Client: A proline at the start of a helix stands out in this site on a thioredoxin family protein. What does an antibody Fv need to bind there?

Target: MDIELLYFDGCPNWQIARDQIAEALAATGNAGTPIVLRAIDTQDEAEREAFPGSPTIRIDRVDAFGPTTGVGLTCRVYHTANGPAGAPTVPDLVEALRQAELRRH

Starting Fv: VH: EVQLQQSGPELVKPGASVKISCKASGYTFTDSIINWVKQSHGKNLEWIGLIFPRYDLIRYNQKFKGKATLTVDKSSRTAYMELLSLTSEDSAVYYCARQKPGQLYSDVWGAGTTVTVSS VL: DIQMTQTTSSLSASLGDRVTISCRASQDIFELLHWYQQKPDGTVNLLIFYASNLHSGVPSRFSGSGSGTDYSLTISNLEQEDIATYFCQQTYQMPQTFGGGTKLEIK

A model of the two together, with the target as the first chain:
């Protein structure tokens, strides 16, 4: 299981998202799985990555909360059970990890 | 009850520096970003920068790099902004504002600190 | 930097009126647009976040709308306590930027 966190440093919620991913990994029995951090520093990088804003979380190279619109060095909004937010919740990440595990079988 | 208590008004001379405080209560201090905002009398609000205490993260508006320095004292739950080499253009009201954890907006603002630079 | 424009710098209205305050962004900001109220004493309150979401404790006579580059704050049934200056803010791109403000007076 490959976990990538793509971020734009100007949108600091990626720090919260990293901690939430680690918590979700522990809750699904995957503690210690590496989280690969990928900084998106330029518009050209954002376009090549189809980066919809910071933070973006990919599980096995698939955006865990896609599809999205927009590409750029921007902040991303997530629609959670608690309303809109700048990062997903731990329960959302747990579900995303479980769905990725089911797809491997 | 999230509250931000800012230090009182400052009257300072050109060329001096000033340090403004913003004491937080009613939440876990390290979990939230503190934004700093300048309001010149009769002018737009300008974002100065942010500090995120849990991650020791500081980001500045390019316009204020070299003018403002943001710090925190986690033990006293206090954020600070120091303004350097003051001129009359630095005369303004300065706000601190708490950015709700994981959000992109500020939900609580301090009362503001008036800085007056006079010769 | 993204410029936020509030073309009306001041406006005057009567108690009970419906007032609409406009805010335009220089590019699409994907609804990462917030409204703040600044009372005459300098007190700043969040009203609306992410274009249309009412902040907890804010009266329901306040509402927000818009998308793309064009956003609005509406105050229905205007009350005396609504005397204030209203600012929009974008947080889509750094640096965060504010509109120039719209001062609301009651005649």

Consultant: That proline, target P12, nestles against heavy I33, L50 and L57, numbering sequentially along each chain. All structures and outcomes here are model predictions, untested by experiment. Each trial is compared with the reference, the best design so far.

Client: Heavy Y55 lies against target Q15 and D19, hydrogen-bonding to D19. What affinity change is expected for Y55W?

Consultant: A large predicted decrease, with no reliable pose to interpret. Tryptophan is bulkier and lacks the hydroxyl that probably suits the aspartate.

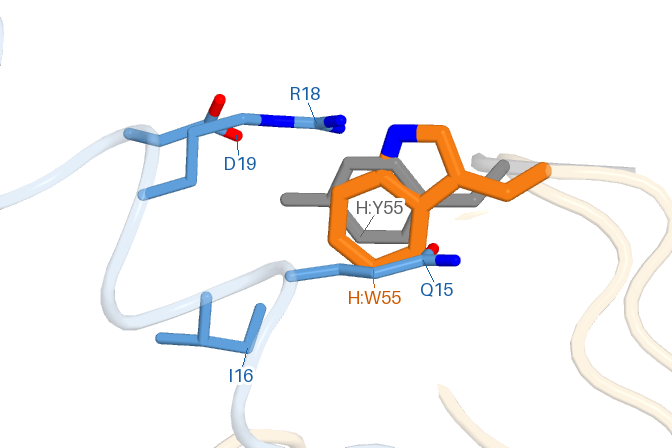
Heavy Y55W near target Q15 and D19, with the old side chain gray, the new one orange and target residues blue. The close-ups each come from a single predicted structure, whose polar contacts are dashed; a bond that most other predictions lack is treated as absent in the text.

Client: Heavy F52 rests on target I16. Does F52L change the binder's hold?

Consultant: Yes, it is predicted to loosen. Leucine only grazes target P12, apparently lacking the ring's reach toward I16.

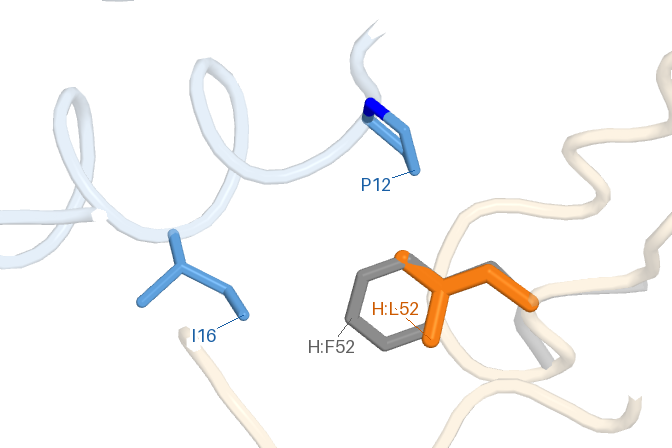
Heavy F52L beside target P12 and I16.

Client: Heavy L50 touches target P12, and light Q93 touches target T74. Should heavy L50F with light Q93L enter affinity maturation?

Consultant: No, predicted binding falls sharply. Phenylalanine still meets P12, while leucine just brushes target L73 and T74. The ring may crowd the proline, but either mutation could be responsible.

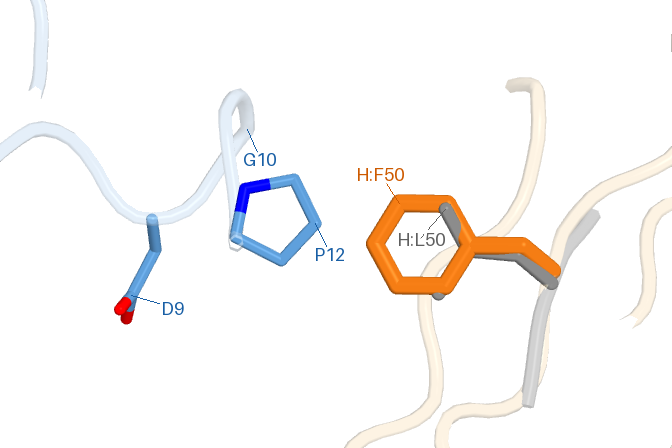
Heavy L50F near target G10 and P12.

Client: Heavy Y55G and L57F replace contacts with target Q15 and D19, and with P12, respectively. Should this variant bind worse?

Consultant: Yes, far worse than the reference in the prediction. No dependable pose emerges; losing the tyrosine's packing and hydrogen bond is one plausible cause.

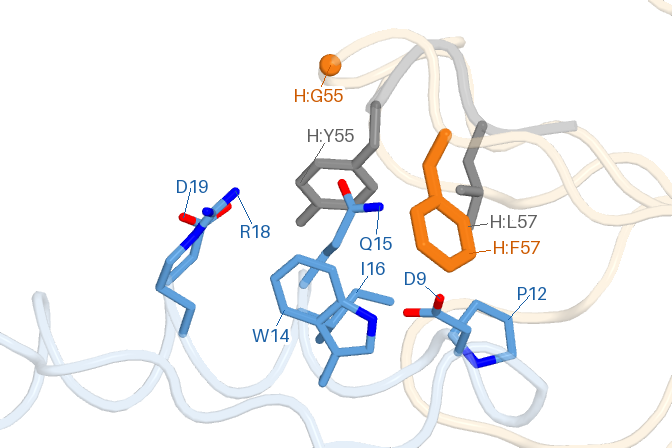
Heavy Y55G and L57F near target P12, Q15 and D19.

Client: Light Y92 contacts target T74 and bonds backbone to backbone with target C75. What is the expected affinity change for Y92I?

Consultant: None to speak of, so the reference stays. Both modelled contacts persist, and light Q93 adds a hydrogen bond to target L73's backbone. The ring seems dispensable.

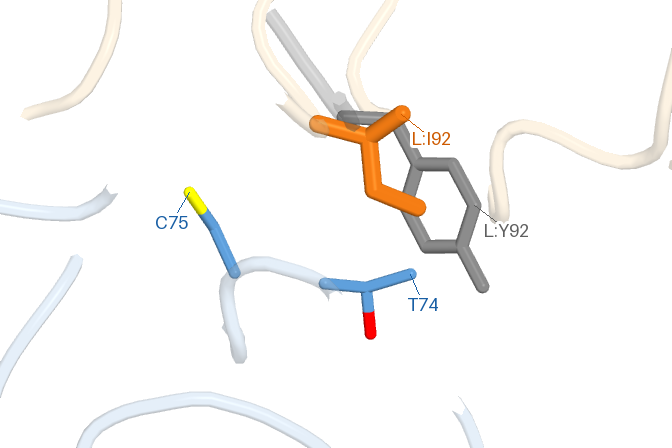
Light Y92I beside target T74 and C75.

Client: Light L32 sits against target C75 and V77. With L32I, does the binder hold on differently?

Consultant: Yes, it is predicted to hold better, and L32I joins the reference. Isoleucine keeps only V77, and heavy L104 loses target G86, so the contacts don't explain the gain.

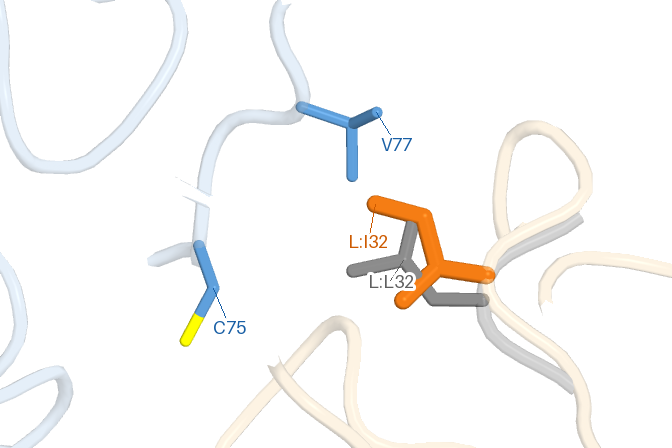
Light L32I beside target C75 and V77.

Client: Heavy G102 shares a backbone hydrogen bond with target G86. Heavy Q103 touches target A85 and hydrogen-bonds to N13 and the P84 backbone. Should heavy G102T plus Q103L go forward?

Consultant: No, they badly undermine predicted binding. The G86 bond survives, but leucine only skims the target. Heavy Y55 and P101 gain target I16, while light Y50 loses target V77. The glutamine's missing bonds may matter most.

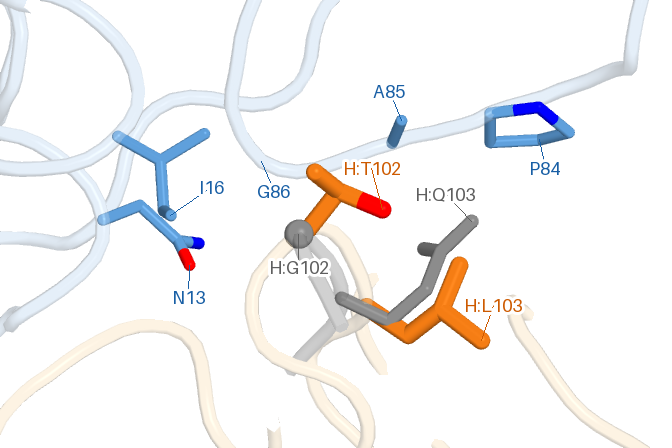
Heavy G102T and Q103L near target N13, P84 and G86.

Client: At those same contacts, should heavy G102I with Q103L bind worse than the reference?

Consultant: Yes, far worse, as modelled. Isoleucine keeps the G86 bond, adds a backbone bond to target N13 and touches I16, A85 and A87; light Y50 also reaches A85. Leucine again hardly engages, suggesting that extra packing cannot replace glutamine, though neither trial isolates Q103L.

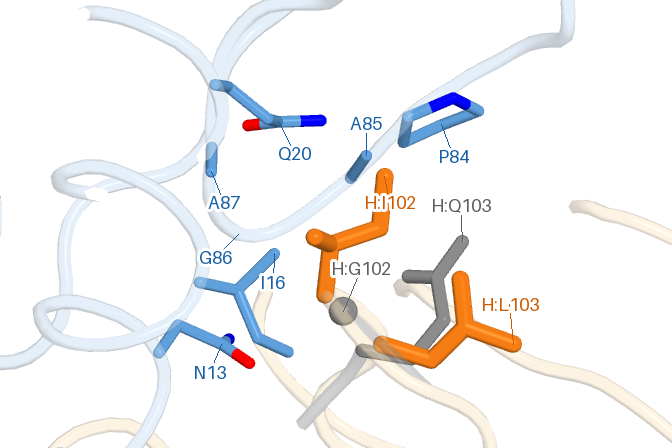
Heavy G102I and Q103L near target N13, I16 and P84.

Client: Heavy L57 touches target P12, and light N53 touches target P84. What affinity change is expected from heavy L57T with light N53Y?

Consultant: A predicted increase, so both are carried forward. Threonine hydrogen-bonds to target Q15, heavy Y55 gains a bond to that residue's backbone, and the new tyrosine lies on P84. Polar pairing, a ring against proline, or both could help.

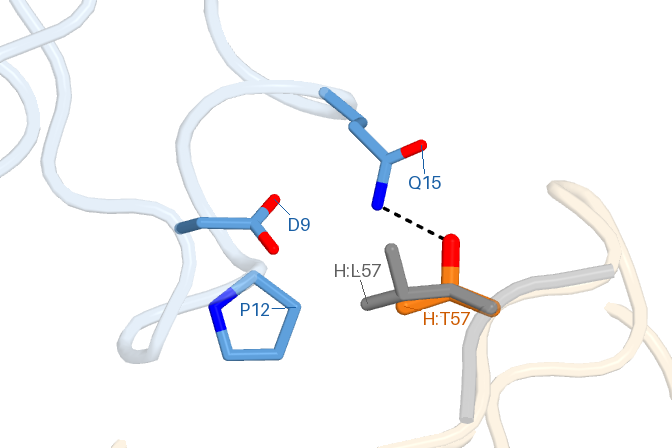
Heavy L57T near target P12 and Q15.

Client: Heavy T57 now bonds to target Q15, and light Y53 covers target P84. Does heavy T57D with light Y53N alter the hold?

Consultant: Yes, the predicted hold weakens. Both contacts remain, leaving the cause unclear: perhaps the added charge, perhaps the lost ring.

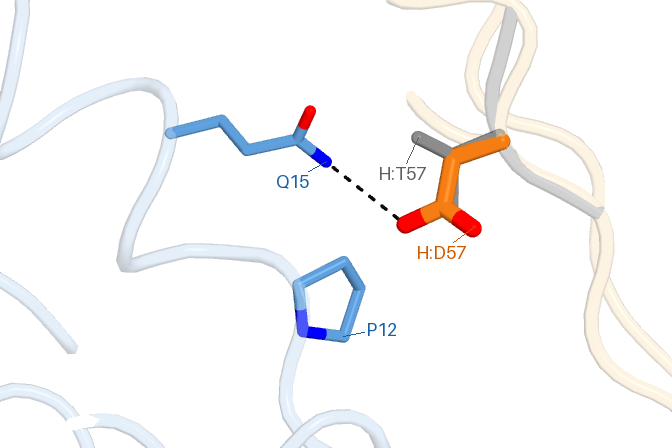
Heavy T57D beside target P12 and Q15.

Client: Heavy R59 forms a salt bridge with target D9 and bonds to its backbone; heavy L104 meets target C75. Do heavy R59G and L104V belong in the maturation round?

Consultant: No, computed binding drops steeply. Glycine makes no lasting contact, valine only brushes the target, and heavy Y55 loses its packing against target D19. Light Q93 and M94 gain target T74 and C11, respectively, apparently too little to offset the lost charge pair and packing.

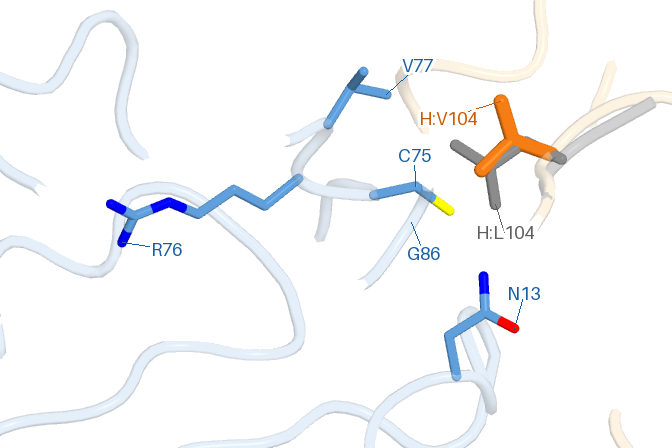
Heavy L104V near target N13, C75 and V77.

Client: Heavy G102 bonds to target G86, and heavy L104 touches target C75. Should G102T with L104S bind worse?

Consultant: Yes, it is predicted to bind far worse, without a trustworthy pose. Threonine may restrict the loop, or serine may give up useful hydrophobic contact.

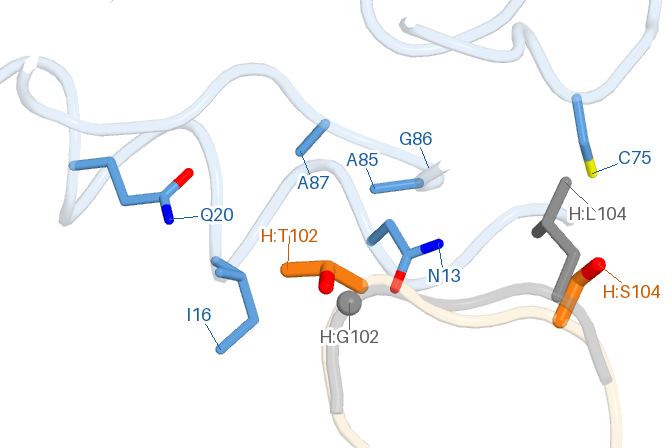
Heavy G102T and L104S near target C75 and G86.

Client: Light F30 rests on target G70, while light Q93 now just grazes target L73 and T74. How is affinity expected to change with F30N and Q93M?

Consultant: It rises in the prediction, and both enter the reference. Asparagine scarcely reaches target T69, while methionine settles against T74. That flexible, nonpolar side chain may fit better, though the credit cannot be divided.

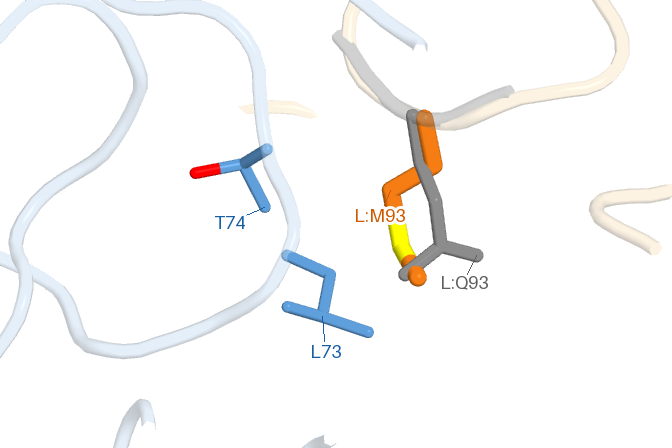
Light Q93M beside target L73 and T74.

Client: Heavy Y55 engages target Q15, I16 and D19, and light Y92 engages target T74 and C75. Does heavy Y55A with light Y92L change the grip?

Consultant: Yes, the modelled grip loosens. Leucine preserves both contacts, but alanine hardly reaches Q15. Heavy F52 picks up Q15 and heavy R54 forms a salt bridge with D19, perhaps partly making up for the heavy tyrosine.

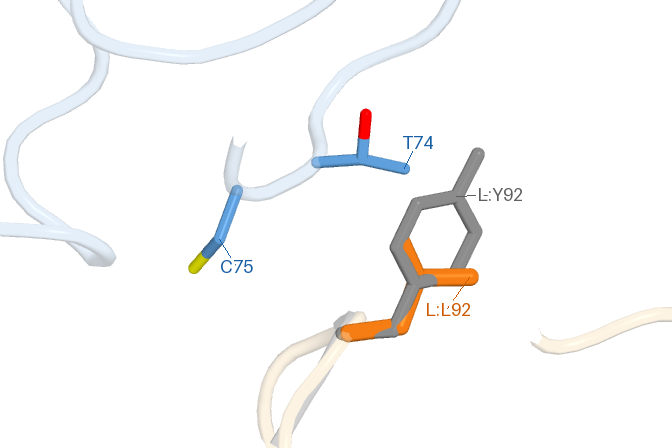
Light Y92L beside target T74 and C75.

Client: Heavy Q103 contacts target N13, P84 and A85, and light N30 skims target T69. Should heavy Q103Y with light N30S go into maturation?

Consultant: No, predicted binding suffers greatly. Tyrosine keeps the N13 bond and lies against P84 and A85, but loses the bond to P84's backbone. Serine has no stable contact, and light Y50 gains A85. The lost glutamine amide is again a suspect.

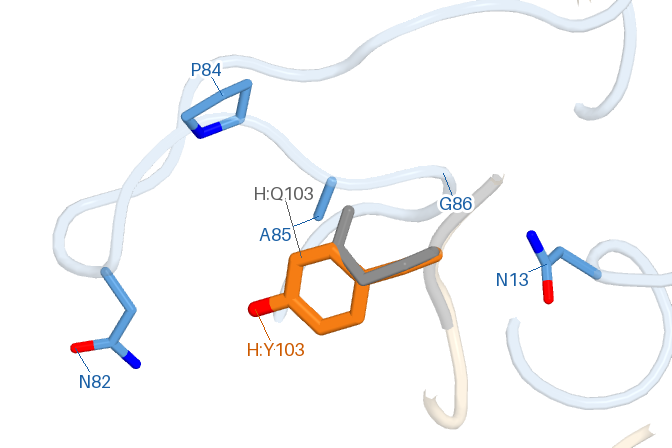
Heavy Q103Y near target N13, P84 and A85.

Client: Light Y50 lies against target V77 and P84. Should Y50F bind worse?

Consultant: No, predicted binding is about the same, and the reference stands. Phenylalanine keeps both contacts and adds target A85; heavy L104 gains target G86, and light F49 gains P84. The hydroxyl appears unnecessary.

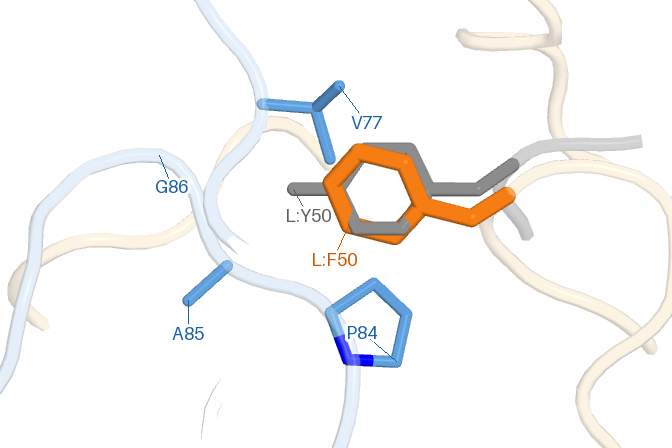
Light Y50F near target V77, P84 and A85.

Client: Which design is best overall?

Consultant: The one carrying heavy L57T and light F30N, L32I, N53Y and Q93M, predicted to bind far better than the start, with a confidently modelled interface.

Final Fv: VH: EVQLQQSGPELVKPGASVKISCKASGYTFTDSIINWVKQSHGKNLEWIGLIFPRYDTIRYNQKFKGKATLTVDKSSRTAYMELLSLTSEDSAVYYCARQKPGQLYSDVWGAGTTVTVSS VL: DIQMTQTTSSLSASLGDRVTISCRASQDINEILHWYQQKPDGTVNLLIFYASYLHSGVPSRFSGSGSGTDYSLTISNLEQEDIATYFCQQTYMMPQTFGGGTKLEIK

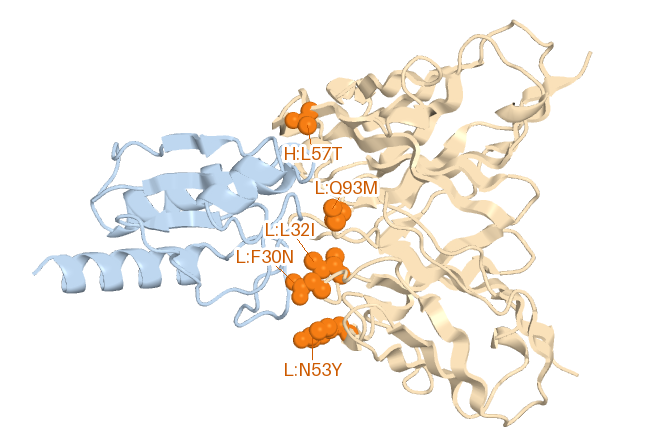
The whole final complex, with the target pale blue, the binder pale orange and side chains that differ from the start as orange spheres.

Client: So what does this target want from a binder?

Consultant: Along the helix, the predictions favor aliphatic heavy I33 and L50 around target P12, aromatic heavy F52 against target I16, and hydrogen bonds from heavy Y55 and T57 to target D19 and Q15. Nearby, positively charged heavy R59 pairs with target D9.

Across the loops, they favor bonds to the target's backbone from heavy G102, heavy Q103 and light Y92. Nonpolar packing surrounds these: heavy L104 on target C75, light I32 on target V77, light M93 on target T74, and the rings of light Y50 and Y53 on target P84. Light Y92I and Y50F appear tolerated.

They disfavor leucine at heavy 52 and tryptophan at heavy 55. On the less certain evidence of paired mutations, they also argue against enlarging heavy L50, shrinking heavy Y55, R59 or L104, placing aspartate at heavy 57, or replacing heavy G102 and Q103.